The target is a phage protein of the Gp36 family, from Comamonadaceae, and the sequence used may be a single domain of it: MPYATPERFIESYGLEETVQLLTDEEKLLTAQLLKDAIAGTWTGSPSQEEKDAALSALGRFMRKLETQSNVMDGYLRPAVVLPLSTEDANAGTLEECCLALTRCALSDDSDNSTEQMASCCKDWRSWLRDIANGKVKLAGANGQAVPQSGGTRTGQSKTMYQWPGHGMGTWRGRP

Its site is mostly helical, with a short stretch of loop alongside. The binder is a nanobody, numbered sequentially rather than by an antibody scheme, and starts as: EVQLVESGGGVVQPGGSLRLSCVASRINVRLFIMAWYRQTPGNQRDWLATIFSSGITNYADSVKGRFTVSRDNAKNTVYLQMNSLRPEDTALYYCRDFSFNYWGQGTLVTVSS

Folding the sequences together gives this model.
């Protein structure tokens, strides 16, 4: 299961940016079509071509969310017992990481990358490396560290809780 | 590589039922968007039904109430249950994956007396 959803991506970065990142060469994708595809129902009477474009866009979206979640698991596995409980997986920081990495992946595919996006994703990858190396412990739903896989930890670390770019114009101000 | 293999087609009388299967490899059908299409000679492939990762389904008006899409995550398989079949349902039926845009080879359904 991916650490993030299309709905949470849209909450974080906005519907307009999400449509731009997912738009194909024919430019059939609209905000309404994307929302409808996510919801699983069609407003109005879109053509088959419009439905196919929206479903293809959502398919690419879901593929990237899964791929980036699998990349994250590659970093987590040396230090963290996987799979996480549902509560710990939903504790928030993994979601934020997955959203950022997915945004970068979609931006790279569409040549819409910015220096700010690239820097943000570099910092998130550094955070993942710090978890893999035992410098940072991933907090669970109860505020305590998630179950550790053991063996590879080298001590405690309190670095890398800063993640630049989070909340810059793309953060929706949720809790 | 993704492979999609349809099966379950055959000859059936009007009013009859068939269940089509689409077995997927190298993708998890639970996590992706899968759909069924059909094609008659000389025509484009027509969309019939979609199943989303959430389990939400939707249908073309021509089949709504008669066809049901479902999936079995343990078997990595998507199904199309077709009831109350009509002669105009005679077609080659395809499954499609939207994440990689792969199509199966198709399975033939013939509805005739």
């Amino acid at each position: 299961m991916p650490y993030a959803t299309p709905e949470r991506f849209i909450e974080s970065y906005g519907l307009e940016e999400t449509v731009q990142l997912l738009t194909d060469e024919e430019k059939l994708l609209t905000a309404q079509l994307l929302k409808d595809a996510i919801a699983g129902t069609w407003t109005g009477s879109p053509s088959q071509e419009e439905k196919d474009a929206a479903l293809s866009a959502l398919g690419r979206f879901m593929r990237k969310l899964e791929t980036q979640s699998n990349v994250m698991d590659g970093y987590l596995r040396p230090a963290v017992v996987l799979p996480l409980s549902t509560e710990d997986a939903n504790a928030g920081t993994l979601e934020e990481c997955c959203l950022a990495l997915t945004r970068c992946a979609l931006s790279d595919d569409s040549d819409n990358s910015t220096e700010q996006m690239a820097s943000c994703c570099k910092d998130w990858r550094s955070w993942l490396r710090d978890i893999a190396n035992g410098k940072v412990k991933l907090a669970g739903a109860n505020g305590q560290a998630v179950p550790q896989s053991g063996g590879t930890r080298t001590g405690q670390s309190k670095t890398m809780y800063q993640w630049p770019g989070h909340g810059m114009g793309t953060w929706r101000g949720r809790p | 590589e993704v492979q999609l293999v349809e099966s379950g087609g055959g000859v059936v009388q009007p009013g009859g039922s068939l269940r089509l299967s689409c077995v997927a490899s190298r993708i998890n059908v639970r996590l992706f968007i899968m759909a069924w299409y059909r094609q008659t000679p000389g025509n484009q492939r027509d969309w019939l039904a979609t199943i989303f990762s959430s389990g939400i389904t939707n249908y073309a008006d021509s089949v709504k109430g008669r066809f049901t899409v479902s999936r079995d995550n343990a078997k990595n398989t998507v199904y199309l249950q077709m009831n109350s079949l009509r002669p105009e349902d005679t077609a080659l039926y395809y499954c499609r994956d939207f994440s990689f845009n792969y199509w199966g080879q198709g399975t033939l359904v013939t509805v005739s007396s």

Every structure and outcome here is a model's prediction of the interface, not a laboratory measurement. Each design is built on the best so far, the incumbent, and compared with it.

The first design makes the swap S99E in CDR3, where the binder's Ser99 has a backbone hydrogen bond with the target's Arg63. Predicted binding trails that of the incumbent, which stays. The variant cannot be placed reliably, so there are no contacts to explain why an acid near an arginine fails to help.

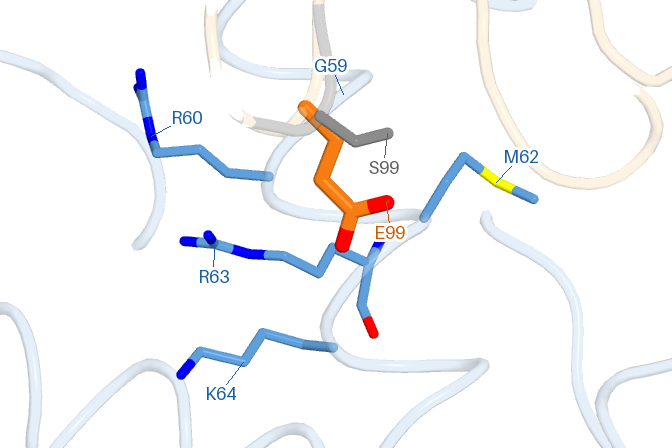
S99E laid onto the earlier pose near Gly59, Arg60 and Arg63, with the old side chain gray, the new one orange and target residues blue. Only one of the repeated predictions is pictured each time, with dashes for its possible hydrogen bonds; the description keeps to bonds found in a majority of the models.

The next design pairs I33M in CDR1 with F52L in CDR2. Ile33 rests against the target's Leu55 and Leu58, and Phe52 against its Gly40 and Leu55. Once both swaps are made, the binder is expected to grip far more loosely, and both are dropped. No dependable pose emerges. Shape may matter as well as hydrophobicity, though neither swap can be blamed alone.

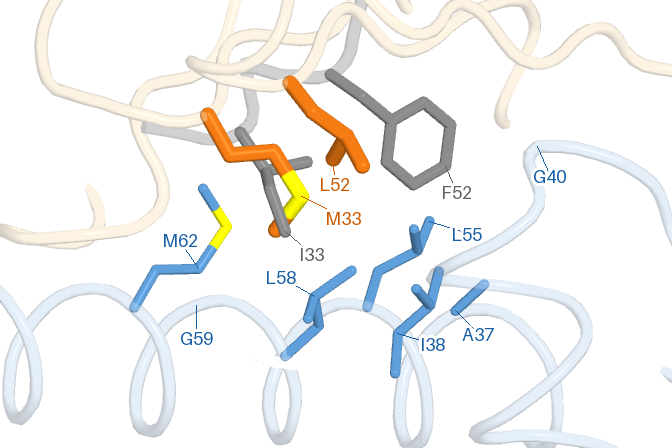
I33M and F52L with the target's Gly40, Leu55 and Leu58.

F98L replaces a CDR3 ring that lies against the target's Leu55 and Ser56. According to the prediction, the variant binds far worse than the incumbent and is discarded. Its placement is uncertain, but leucine plausibly lacks the broad, flat face that covers this part of the helix.

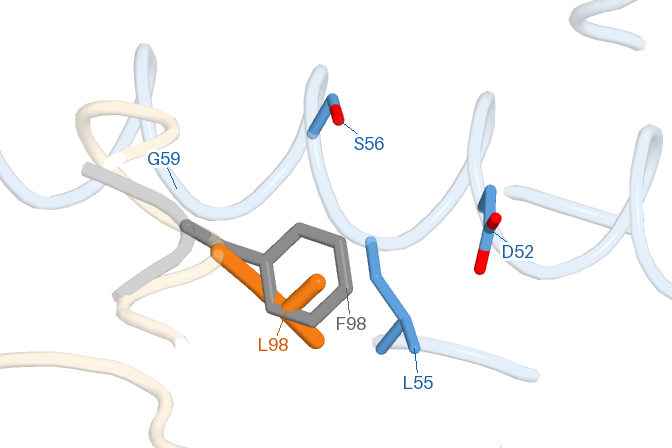
F98L laid onto the earlier pose beside the target's Asp52, Leu55 and Ser56.

T50K alters a CDR2 threonine that only grazes the target's Leu55. Against the incumbent, it is predicted to leave a far poorer binder and is set aside. The model settles on no arrangement, perhaps because a long, charged side chain is hard to accommodate beside a leucine.

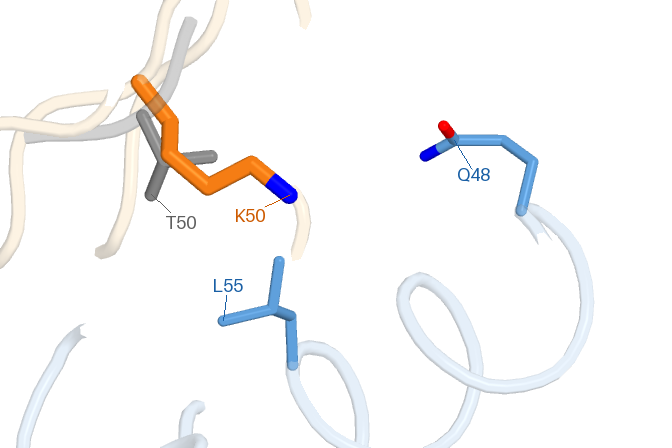
T50K with the target's Gln48 and Leu55.

I56V shortens a CDR2 residue that sits against the target's Gly40. The likely effect on computed binding is negligible, so Ile56 stays. Valine keeps the contact, suggesting that isoleucine's extra carbon adds little.

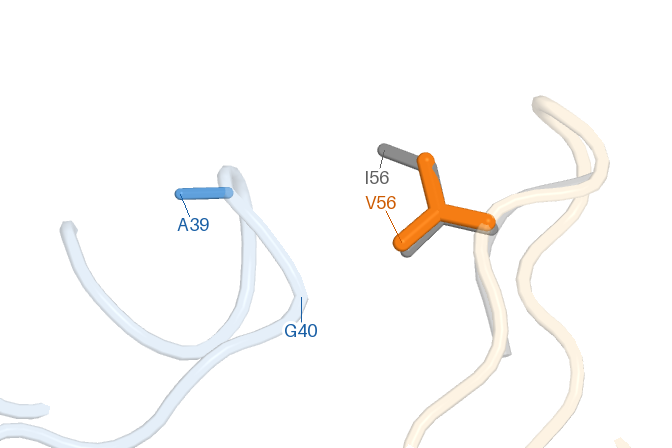
I56V beside the target's Ala39 and Gly40.

Another design combines I33N with F98W, changing the isoleucine that meets the target's Leu55 and Leu58 and the phenylalanine that covers its Leu55 and Ser56. Modelled binding is severely compromised, and neither swap is kept. No trustworthy pose is found. Either a polar amide against leucines or an oversized ring could be responsible.

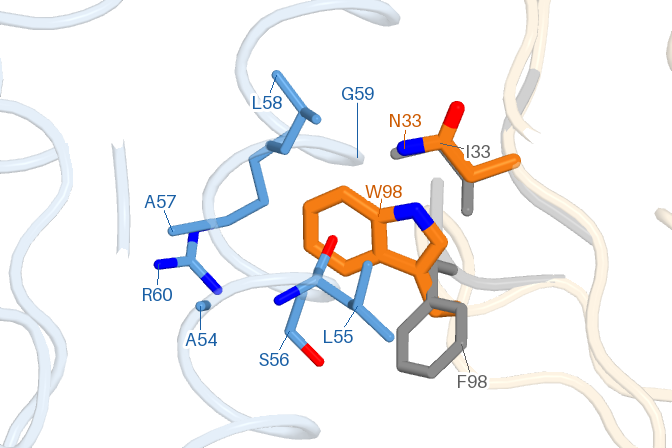
I33N and F98W laid onto the earlier pose near the target's Leu55, Ser56 and Leu58.

R30I and F52Y come together. Arg30, in CDR1, brushes the target's Met1, while Phe52 leans on its Gly40 and Leu55. Predicted binding far surpasses that of the incumbent, and this design takes its place.

Tyr52 keeps the ring's contacts, and Ile30 has no steady partner. The binder's Phe98 now also reaches the target's Asp52, while framework Arg45 loses a backbone hydrogen bond with the target's Gln48. These modest changes do not explain so large a gain, and the credit cannot be divided between the swaps.

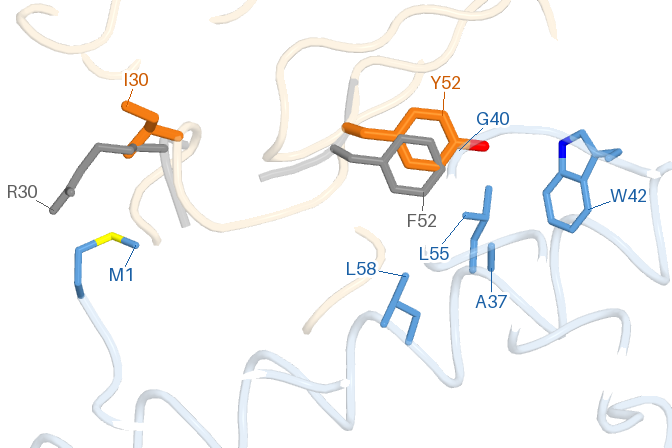
R30I and F52Y with the target's Met1, Ala37, Gly40 and Leu55.

S99D follows. In the incumbent, Ser99 lies against the target's Gly59 and has its backbone hydrogen bond with Arg63. Once the swap is made, the binder is expected to grip more loosely, so serine stays. Asp99 forms a salt bridge with Arg63, but the binder adopts a different pose, which may cost more than the charge pair returns.

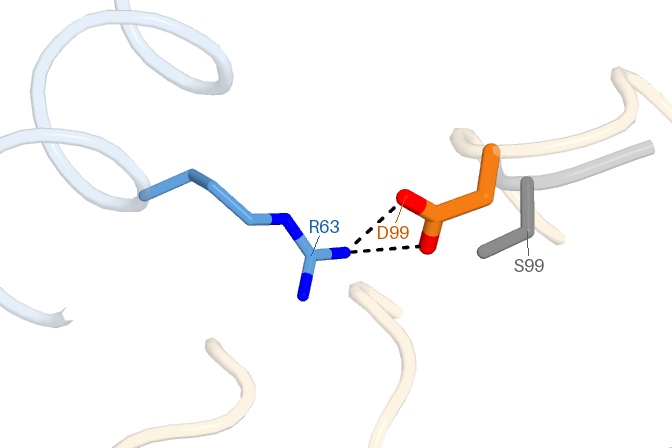
S99D beside the target's Arg63, with the old binder laid onto the new pose.

V29G removes a CDR1 side chain that has no lasting contact with the target. According to the prediction, the variant binds better, and it becomes the incumbent.

Gly29 just reaches the target's Glu66, and the pose shifts. The binder's Ile30 now rests against Glu66 and forms a backbone hydrogen bond with it, while Tyr52 hydrogen-bonds to the backbone of the target's Ala37. In exchange, Phe32 leaves the target's Arg63, Tyr52 leaves Leu55, and Ser99 eases away from Gly59. Glycine's backbone freedom may let the loop settle more favorably.

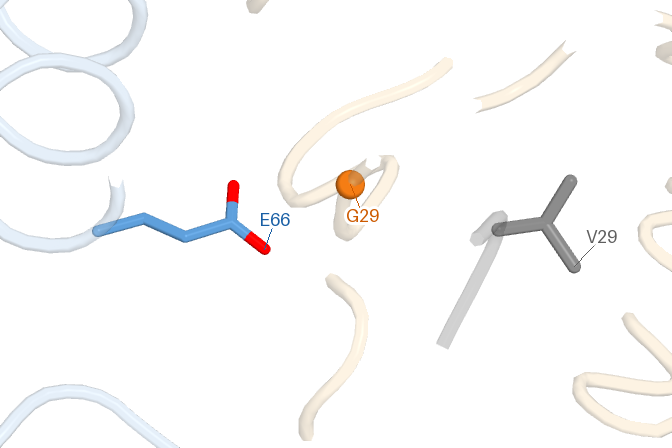
V29G near the target's Glu66, with the old binder laid onto the new pose.

N58F replaces a CDR2 asparagine that hydrogen-bonds to the backbone of the target's Gly40. Against the incumbent, it is predicted to leave a far poorer binder and is dropped.

The new ring spreads across the target's Gly40, Thr41 and Trp42. Tyr52 trades Gly40 for the target's Leu58, and Ile30 no longer rests against Glu66. Added nonpolar contact apparently cannot replace a hydrogen bond to the loop's backbone, and the bulk may also disturb the neighboring tyrosine.

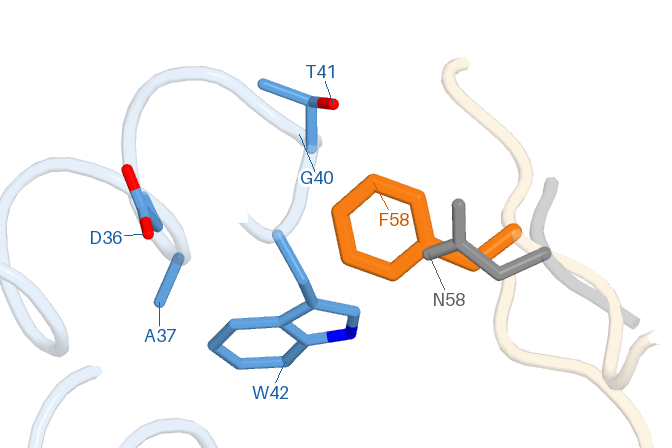
N58F beside the target's Gly40, Thr41 and Trp42.

F98R puts a charge in place of the ring that now spans the target's Asp52, Leu55 and Ser56. The computed effect is much weaker binding, so Phe98 remains. The variant has no reliable placement. Although Asp52 offers an opposite charge, this position appears to need phenylalanine's flat, nonpolar face more.

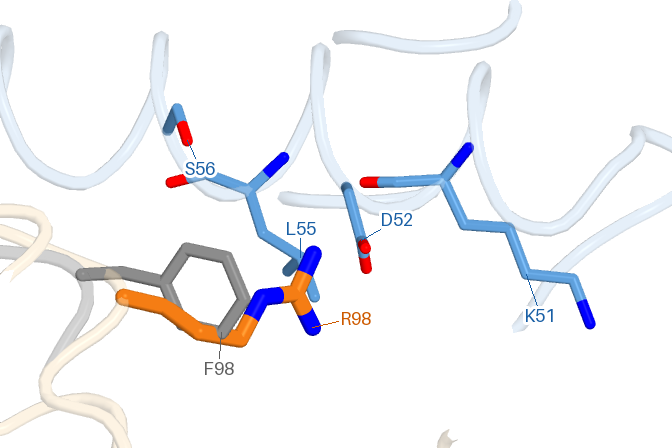
F98R laid onto the earlier pose near the target's Asp52, Leu55 and Ser56.

I33L and T50D are made together, with Ile33 bearing on the target's Leu55 and Leu58 and Thr50 skimming Leu55. Modelled binding is compromised, and the incumbent stands.

Leu33 keeps Leu55 but loses Leu58, and Asp50 still only skims Leu55. The pose shifts, bringing the binder's Phe32 onto Leu58 and taking both Phe32 and Ile30 off the target's Glu66. Either the altered branching or the new charge could unseat CDR1.

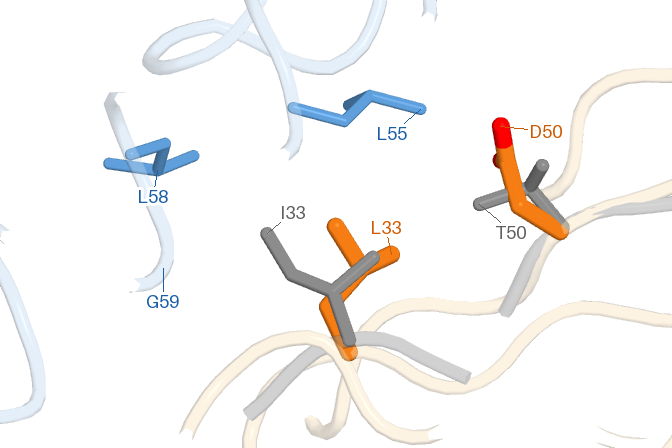
I33L and T50D with the target's Leu55, Leu58 and Gly59.

N28T changes a CDR1 residue with no steady partner on the target. Predicted binding resembles that of the incumbent, which is retained. Threonine finds no partner either, consistent with a position outside the interface.

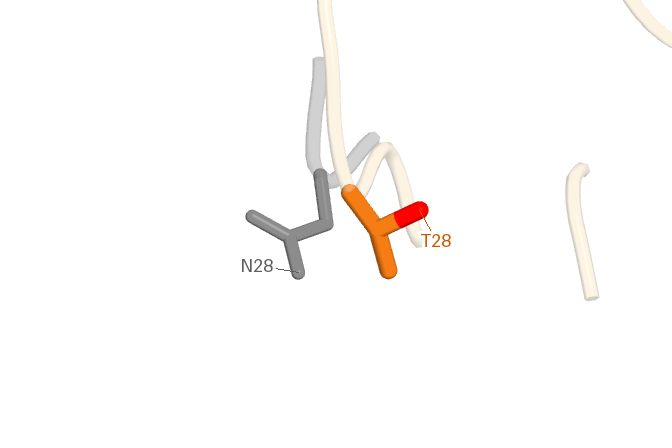
N28T, with no target residue near enough to be drawn.

R96Y replaces a CDR3 arginine that forms a salt bridge with the target's Asp52 and a hydrogen bond with its Ser56. Once the swap is made, the binder is expected to grip about as tightly as the incumbent, so Arg96 stays. Tyr96 makes only glancing contact with Ser56. The salt bridge seems dispensable, perhaps because pairing charges barely repays the cost of taking them from water.

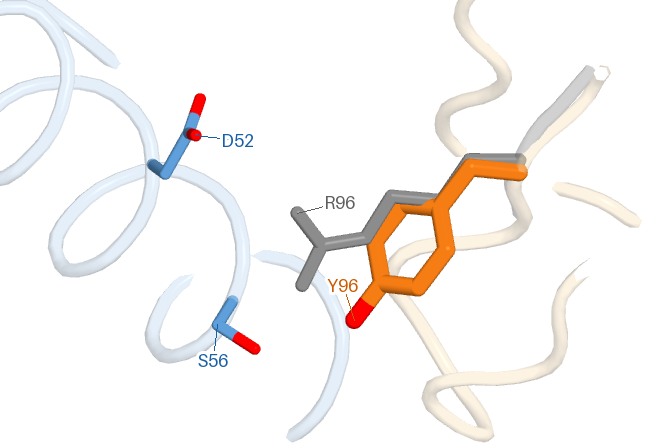
R96Y beside the target's Asp52 and Ser56.

S99D returns, now in a binder carrying Gly29, where Ser99 only brushes the target's Gly59 and Arg63. According to the prediction, the variant binds better, and it becomes the incumbent.

Asp99 lies against Arg63 and forms a salt bridge with it. The binder's Phe32 regains Arg63, Ile30 gives up Glu66 for a backbone hydrogen bond with Arg63, and Asn101 hydrogen-bonds to the target's Ser56. The same swap lowered predicted binding before V29G, so the acid probably pays only when the surrounding loops can accommodate it.

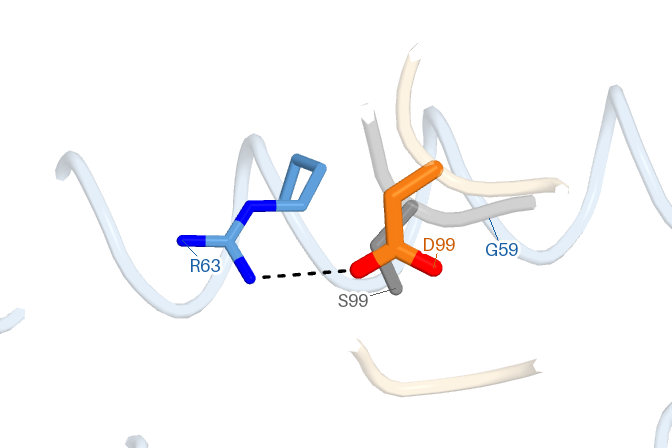
S99D with the target's Gly59 and Arg63.

F32M replaces a CDR1 ring that covers the target's Met62, Arg63 and Glu66. Against the incumbent, it is predicted to leave a poorer binder and is not kept. Met32 holds Met62 and Glu66 but loses Arg63, while the binder's Ile33 picks up Met62. A flexible chain probably supports the arginine less well than an aromatic face does.

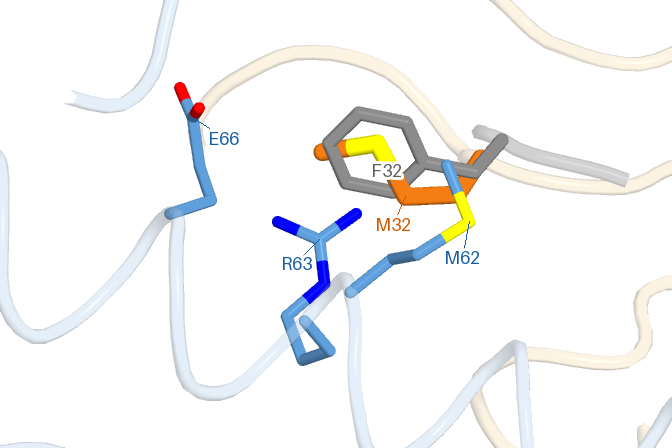
F32M beside the target's Met62, Arg63 and Glu66.

I30L alters the CDR1 residue that has a backbone hydrogen bond with the target's Arg63. Computed binding is neither appreciably stronger nor weaker, so Ile30 stays. Leu30 keeps the bond, and Tyr52 regains the target's Leu55. A main-chain interaction would be expected to tolerate such a similar side chain.

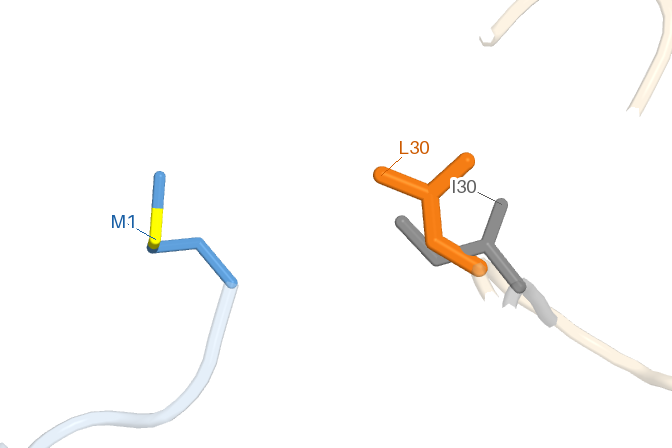
I30L with the target's Met1.

The best design overall carries V29G, R30I, F52Y and S99D. It has a confidently modelled interface and is predicted to bind far better than the start: EVQLVESGGGVVQPGGSLRLSCVASRINGILFIMAWYRQTPGNQRDWLATIYSSGITNYADSVKGRFTVSRDNAKNTVYLQMNSLRPEDTALYYCRDFDFNYWGQGTLVTVSS

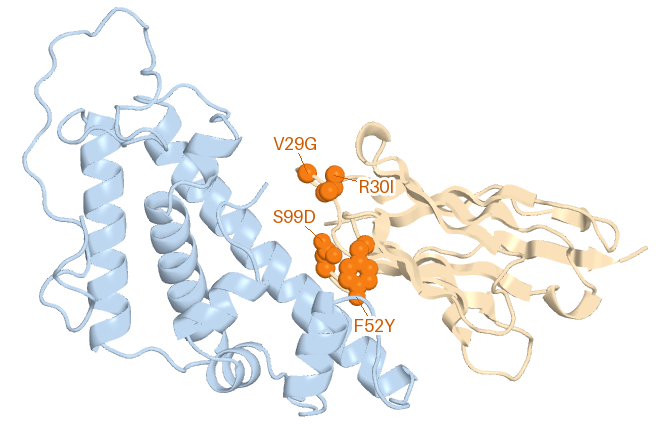
The whole final complex, with the target pale blue, the binder pale orange and the side chains changed from the start as orange spheres.

The predictions favor closely fitted nonpolar side chains along the target's helix. Phenylalanine at binder position 98 covers Leu55, and isoleucine at 33 meets Leu55 and Leu58, though 33 was only varied alongside other swaps. The target's Arg63 is best served by phenylalanine at 32 and, with glycine at 29, aspartate at 99; the unvaried Phe100 also lies against it. Around the target's Ala37 and Gly40, the models favor backbone hydrogen-bond partners: asparagine at 58 and tyrosine at 52, the latter introduced together with isoleucine at 30.

Binder positions 28, 30, 56 and 96 tolerate the alternatives tried against their incumbents. The predictions argue against replacing the rings at 32 and 98, against charge at 50 (most clearly lysine) and against a bulky ring at 58. They also caution against adding an acid at 99 without a pose that suits it.